# Designing a minibinder against ribosomal protein uL10

How can a small helical protein grip a surface that mixes greasy side chains with charged ones? Nonpolar groups need close-fitting cover, while charges need water or a complementary partner. This site on large ribosomal subunit protein uL10, from Nitratiruptor sp., presents both across helices, strands and loops.

Target sequence: MTRSQKEEVVQYLTEEFKNAAAIVDCDYKGMSVSELESLRRIAKEKGLKVRVVKNTLAMIALRNNGVEDFQLKDTNVLIWGDDLVELAKTVTDFAKEHKENFQIKQGYFEGEVADASKIEAYSKLPSKEELLGMLLSVWTAPIRNLLYVWNAPKQNFVTVLENIRQQKES

Starting 65-residue binder: SEEEEQEEELFRLIKESLELLRRRAPKEEIRRQKEALEEFVEKYPENLELVDMAFVAIEALSDKL

Co-folded model of the target and the binder:
Amino acid sequence: MTRSQKEEVVQYLTEEFKNAAAIVDCDYKGMSVSELESLRRIAKEKGLKVRVVKNTLAMIALRNNGVEDFQLKDTNVLIWGDDLVELAKTVTDFAKEHKENFQIKQGYFEGEVADASKIEAYSKLPSKEELLGMLLSVWTAPIRNLLYVWNAPKQNFVTVLENIRQQKES
Amino acid sequence: SEEEEQEEELFRLIKESLELLRRRAPKEEIRRQKEALEEFVEKYPENLELVDMAFVAIEALSDKL
Repeated sequence: MTRSQKEEVVQYLTEEFKNAAAIVDCDYKGMSVSELESLRRIAKEKGLKVRVVKNTLAMIALRNNGVEDFQLKDTNVLIWGDDLVELAKTVTDFAKEHKENFQIKQGYFEGEVADASKIEAYSKLPSKEELLGMLLSVWTAPIRNLLYVWNAPKQNFVTVLENIRQQKES
Repeated sequence: SEEEEQEEELFRLIKESLELLRRRAPKEEIRRQKEALEEFVEKYPENLELVDMAFVAIEALSDKL
């Protein structure tokens, strides 16, 4: 690569890392073209970015963003994005499917270096989509329960039903 | 070296791809360029750094088809 080409790569990574919620560093030693293509396809579907880049260029881009405690050594593929939970889930799942050729080394999450076990812990948090699904489910349940209690026969529920009825009729 | 020659070939392909995208070239030209990048990957599968760069260009061209 020429000096000009290296500067363009550093500029690109600097801007990308500025906007990233987290970055994961993985070992790709022994990975095939087909496995790299699969990783890139999965990442694209999840809104994540993947790059195999020289460590010196990536570390310059990290330093440009004030990140100095995240050191890259040996072979690395970098994966990053806007959703740290989705990122953690995606790399953890891919590492399970490709144990011999793809291993999580570390990450940069919430302004700190994270090891593989901490990244796995992030992967167990509910995603944005899962949280929205849980909220919608909760909103529909209370109305149904209220209607059921209101129409129930008068037995041990009389005190509760009387309070509700008074509140509406008073 | 062979690695430098492969790198030069790839950067030529990337430059051609960027030019096609800039001038909004016909889909037939974009398809041919995508095929040239795919042939590069098949020819030199050992250097994943170059393969990764080729996939970035392939994806950008594919978005215009």

All structures and effects on binding here are computed, not measured. Each design alters the template, meaning the best binder so far, and is compared with it.

## Design 1

Problem: What happens when a binder loop takes the change Pro45→Ile?

Solution: The design ranks far worse and is set aside. Pro45 only grazes target Val33, yet the variant has no reliable docked position. Proline's ring restricts the backbone, so it may help shape the loop.

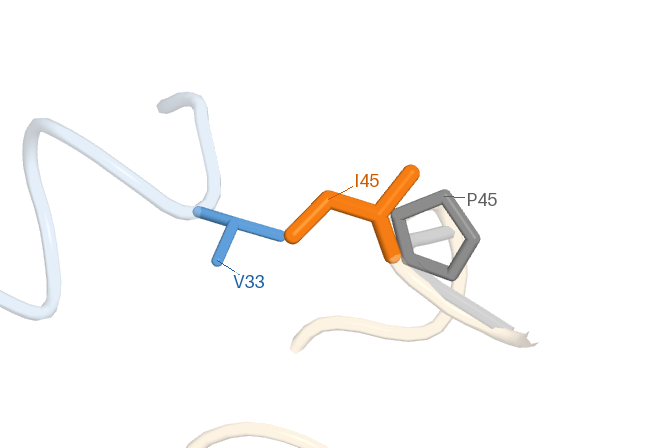
Pro45→Ile near target Val33, overlaid on the template's pose, with the old side chain gray, the new one orange and target residues blue. Only one of the repeated predictions is pictured each time, with dashes for its possible hydrogen bonds; the discussion ignores those that don't recur across predictions.

## Design 2

Problem: How does Glu49→Asp, in the binder's third helix, affect the complex?

Solution: The modelled interaction gets much weaker, so Glu49 stays. It lies against target Val52 and Lys54 and forms a salt bridge with the lysine. Aspartate keeps the charge but may be too short for these contacts; no dependable pose emerges.

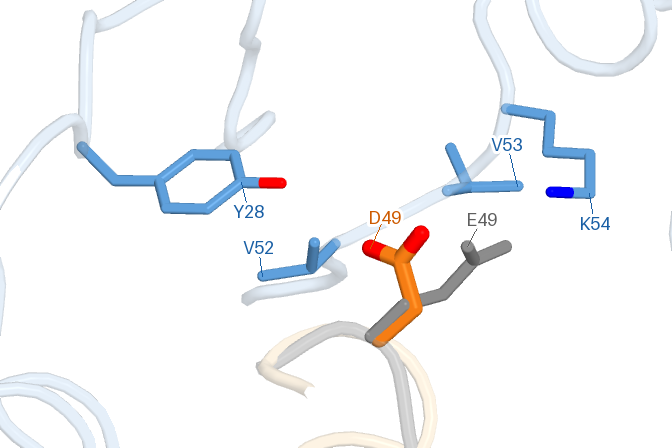
Glu49→Asp on the template's pose, with target Tyr28, Val52, Val53 and Lys54.

## Design 3

Problem: What follows from Glu7→Ala/Asp52→Arg, in the first and third helices?

Solution: The pair is predicted to destabilize the complex severely and is dropped. Glu7 hydrogen-bonds to the backbone of target Met1. Asp52 pairs with target Arg40 and Arg51 and hydrogen-bonds to the backbone of Val52. Arginine among arginines plausibly explains the lack of a convincing pose, but neither change is isolated.

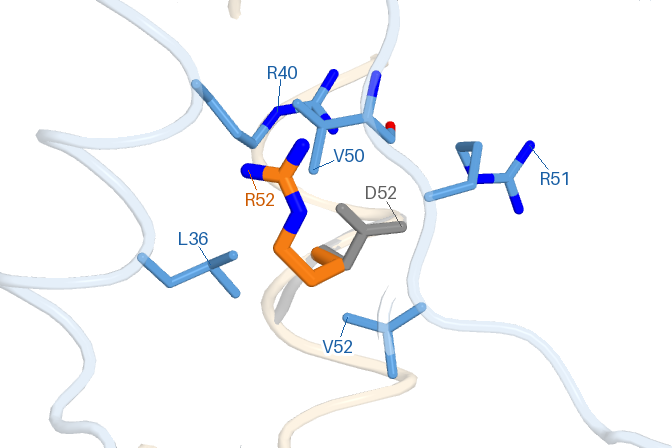
Asp52→Arg on the template's pose, with target Arg40, Arg51 and Val52.

## Design 4

Problem: What does Val41→Ile do in the second helix?

Solution: It ranks better and becomes the template. Both side chains rest against target Val33. Isoleucine's extra carbon may improve the nonpolar fit, though the unchanged partner leaves the cause uncertain.

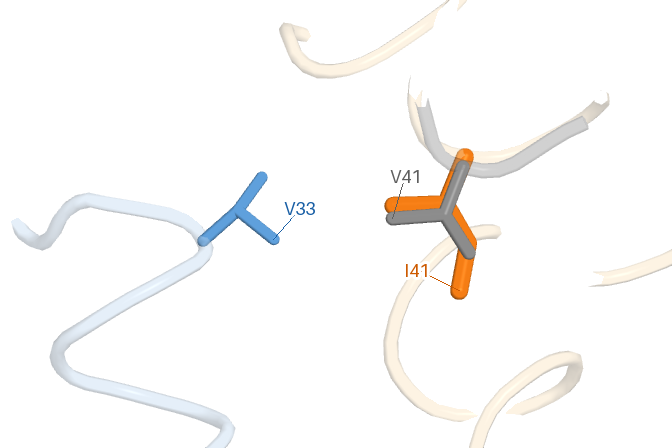
Val41→Ile beside target Val33.

## Design 5

Problem: How does the loop respond to Pro45→Gly?

Solution: The modelled interaction weakens, and proline is retained. Glycine still brushes target Val33, but binder Ile41 loses its contact there. Together with the isoleucine variant, this suggests that proline helps position its neighbours.

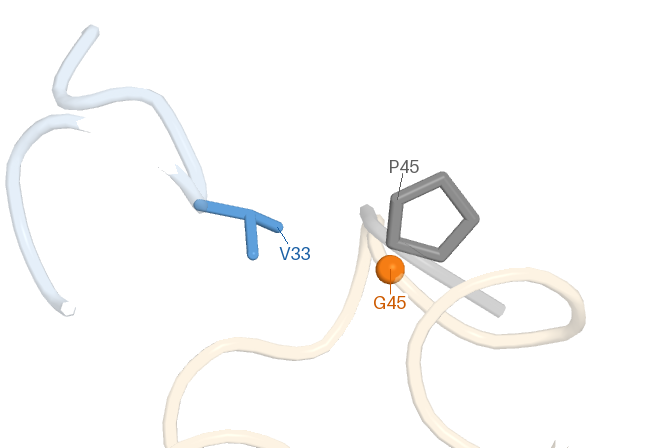
Pro45→Gly near target Val33.

## Design 6

Problem: What is the effect of Phe55→Val in the third helix?

Solution: This design ranks far below the template and goes no further. The phenyl ring spans target Val33, Leu36, Glu37 and Arg40. Valine is also nonpolar but probably too small to cover that stretch, and its placement on the target is unresolved.

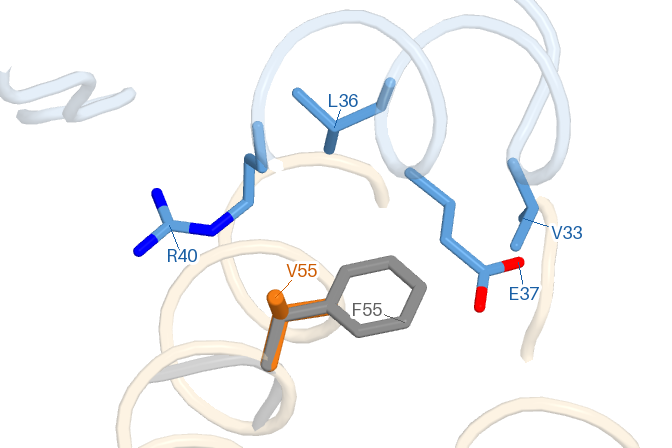
Phe55→Val on the template's pose, with target Val33, Leu36, Glu37 and Arg40.

## Design 7

Problem: How does Glu49→Tyr compare with the template?

Solution: It is predicted to stabilize the complex greatly and is carried forward. Tyrosine gives up the salt bridge to target Lys54, but still lies against that residue and Val52, and now reaches Met1 and Val53. Broad coverage apparently outweighs the ion pair here.

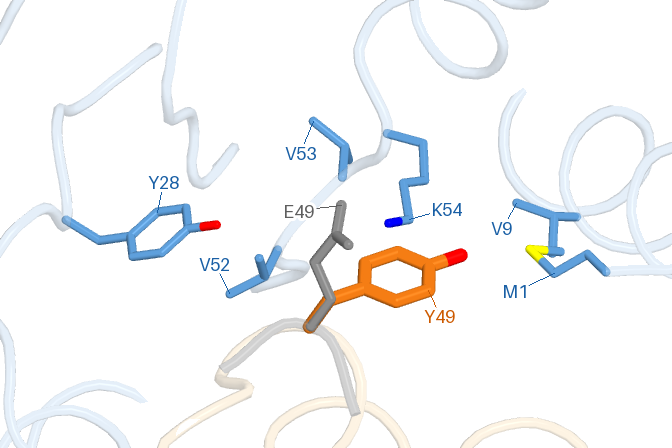
Glu49→Tyr among target Met1, Val52, Val53 and Lys54.

## Design 8

Problem: What comes of Leu48→Ile/Asp52→Arg, both in the third helix?

Solution: The modelled interaction becomes far weaker, and neither change is kept. Leu48 nestles against target Tyr28, Met31, Val33 and Leu36, while Asp52 pairs with Arg40 and Arg51. The variant docks unreliably. Charge reversal is again a suspect, but isoleucine's different branching could contribute.

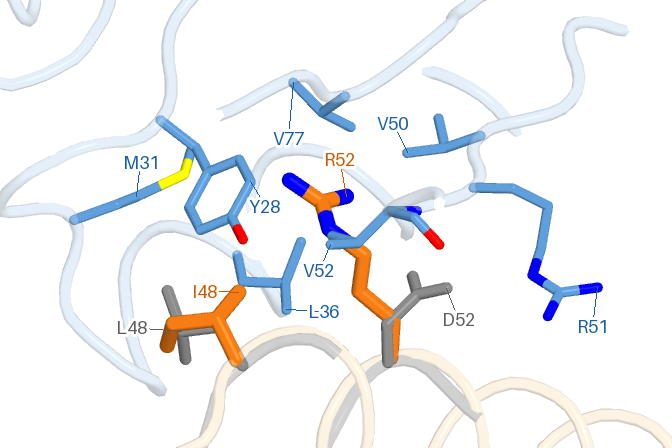
Leu48→Ile/Asp52→Arg on the template's pose, with target Tyr28, Met31, Leu36 and Arg51.

## Design 9

Problem: Further along that helix, what does Glu59→Lys do?

Solution: It ranks much worse, leaving the template as it is. Glu59 forms a salt bridge with target Arg40, whereas the lysine variant yields no trustworthy pose. Replacing attraction with repulsion is the likely cause.

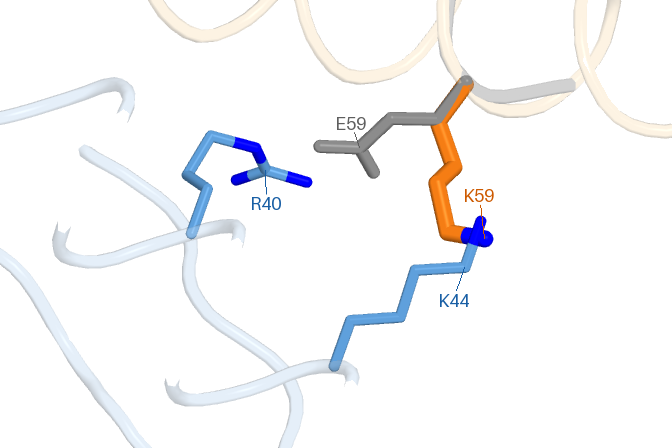
Glu59→Lys on the template's pose, with target Arg40 and Lys44.

## Design 10

Problem: What difference does the hydroxyl of Phe55→Tyr make?

Solution: The change is predicted to destabilize the complex, so phenylalanine remains. Tyrosine keeps target Val33, Glu37 and Arg40 but loses Leu36, which binder Val51 now touches. The hydroxyl may nudge the ring out of its preferred seat.

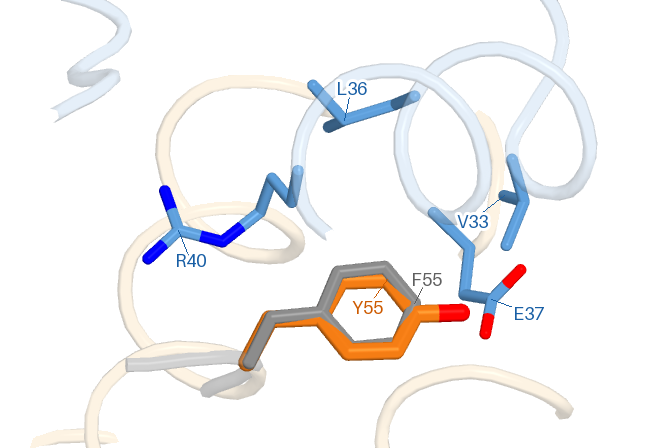
Phe55→Tyr against target Val33, Leu36, Glu37 and Arg40.

## Design 11

Problem: How does Glu7→Leu/Tyr49→Phe fare?

Solution: It ranks far worse and is discarded. Leucine cannot make Glu7's side-chain hydrogen bond to the backbone of target Met1, and phenylalanine removes the hydroxyl from a ring that also touches Met1. With both changed and no reliable pose, their effects cannot be separated.

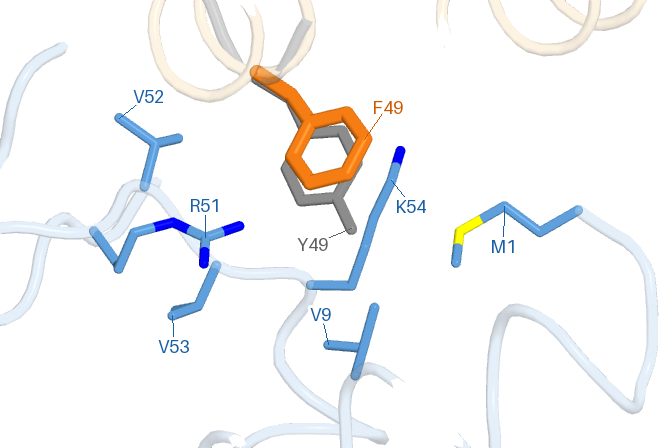
Tyr49→Phe on the template's pose, with target Met1, Val52, Val53 and Lys54.

## Design 12

Problem: What happens with Glu7→His alone?

Solution: The modelled interaction gets weaker, and Glu7 is kept. Histidine only skims target Met1, and the backbone hydrogen bond disappears. A flexible carboxylate seems better suited to the start of the target chain.

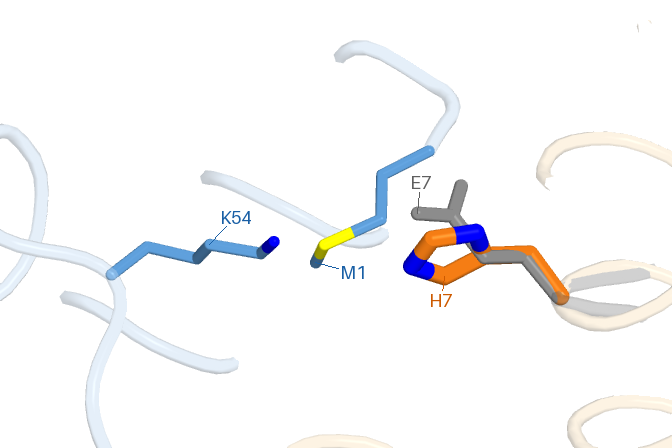
Glu7→His near target Met1 and Lys54.

## Design 13

Problem: What does Val56→Ile do in the third helix?

Solution: It ranks worse and is not adopted. Valine hardly meets target Arg40 and Arg51, while isoleucine presses against both. More contact need not help: the bulk may crowd arginines that serve the binder's salt bridges.

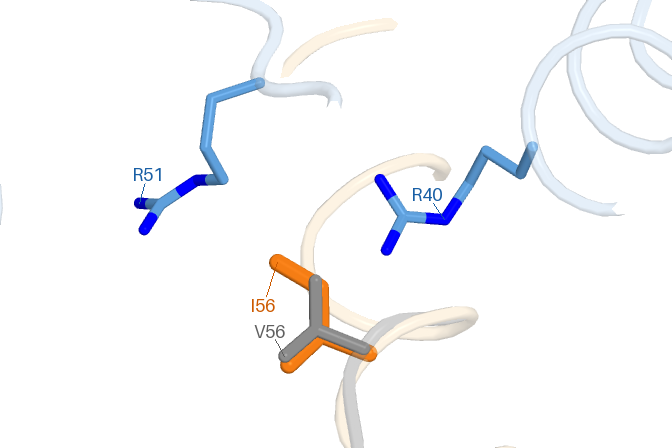
Val56→Ile beside target Arg40 and Arg51.

## Design 14

Problem: How does the complex respond to Tyr49→Val?

Solution: Destabilization is predicted, so tyrosine stays. Valine retains target Val52 but loses Met1, Val53 and Lys54. As the aspartate variant also suggests, this position appears to need reach.

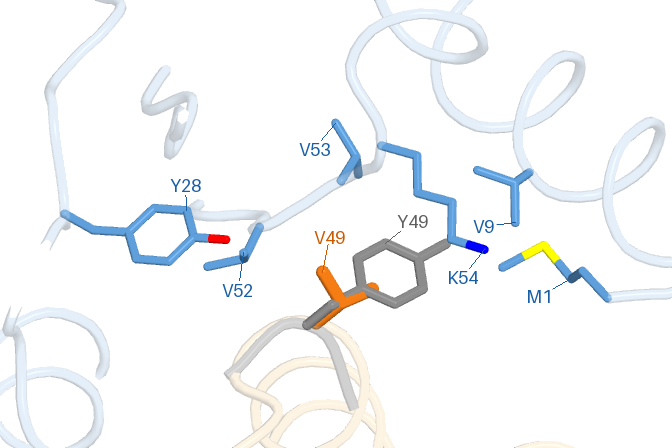
Tyr49→Val among target Met1, Val52, Val53 and Lys54.

## Design 15

Problem: What results from Leu18→Arg/Val56→Ala, in the first and third helices?

Solution: The modelled interaction gets stronger, and both changes enter the template. Leu18 has no persistent target contact, whereas arginine forms a salt bridge with target Glu8. Alanine, like valine, only brushes target Arg40 and Arg51. The new ion pair is an appealing explanation, but reduced crowding could also matter.

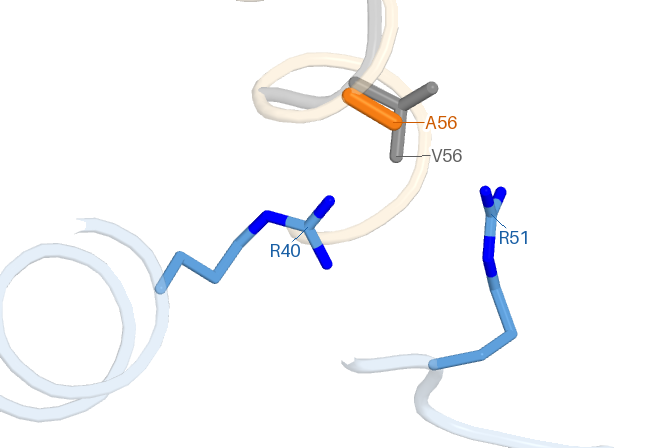
Val56→Ala beside target Arg40 and Arg51.

## Design 16

Problem: What does the neighbouring pair Leu48→Val/Tyr49→Met do?

Solution: It ranks below the template, which is retained. Val48 keeps target Tyr28 and gains Val52 but loses Met31, Val33 and Leu36. Met49 keeps target Val52, Val53 and Lys54 but misses Met1. Binder Ile41 regains contact with target Val33, apparently too little to offset the coverage lost at either or both positions.

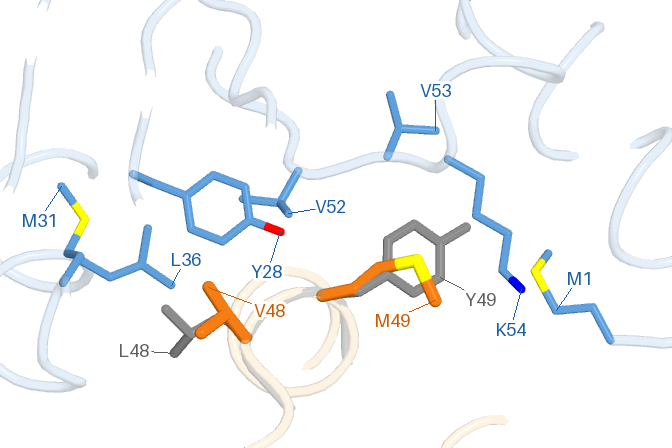
Leu48→Val/Tyr49→Met with target Met1, Tyr28, Met31, Leu36 and Val52.

## Design 17

Problem: What is the effect of Glu3→Ile in the first helix?

Solution: The ranking is essentially unchanged, and the template stands. Glu3 only grazes target Lys54, and isoleucine has no lasting target contact, so this position probably contributes little.

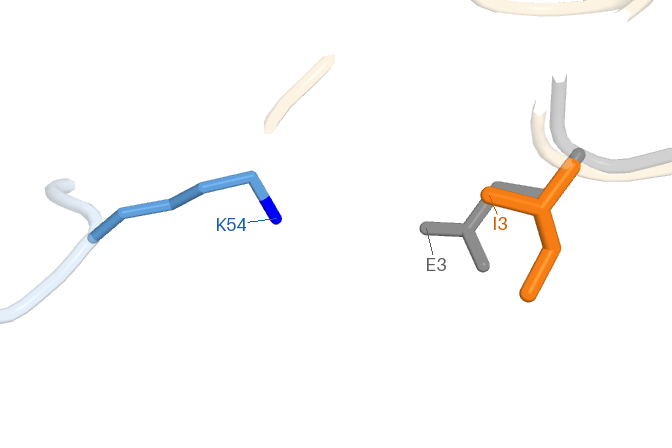
Glu3→Ile near target Lys54.

## The resulting binder

The best overall is design 15, carrying Leu18→Arg/Val41→Ile/Glu49→Tyr/Val56→Ala. It ranks far above the start, with a confidently predicted interface.

Final sequence: SEEEEQEEELFRLIKESRELLRRRAPKEEIRRQKEALEEFIEKYPENLYLVDMAFAAIEALSDKL

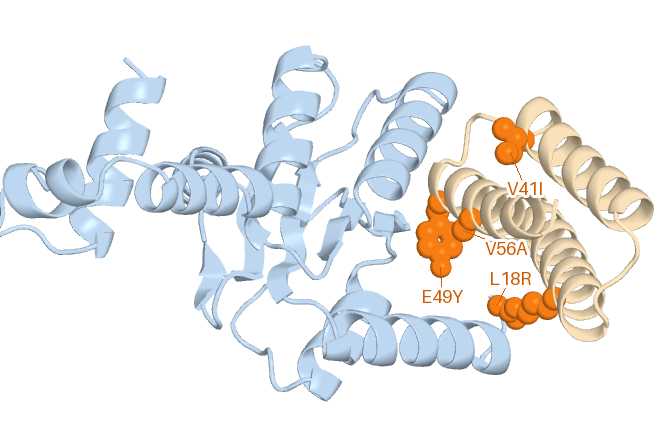
The final complex, with the target pale blue, the binder pale orange and side chains that differ from the start as orange spheres.

## What this target wants

The predictions favor a third helix combining fitted packing with acidic side chains. Binder Leu48 and Phe55, joined by Val51, cover the patch around target Val33 and Leu36. Position 49 favors tyrosine's broad reach across target Met1 and Val52 to Lys54. Binder Asp52, Glu59 and Asp63 complement target Arg40, Arg51 and Lys44, although Asp63 is never varied.

In the first helix, the models favor Glu7 for its hydrogen bond to target Met1. Binder Phe11, also unvaried, packs nearby, and Arg18 pairs with target Glu8, though its separate benefit is unknown. Pro45 and Ile41 are preferred too, even though neither makes steady contact in the final complex.

The predictions argue against positive charge facing the target's arginines, short side chains at binder position 49, a smaller or hydroxylated residue at 55, extra bulk at 56, and replacing the loop proline.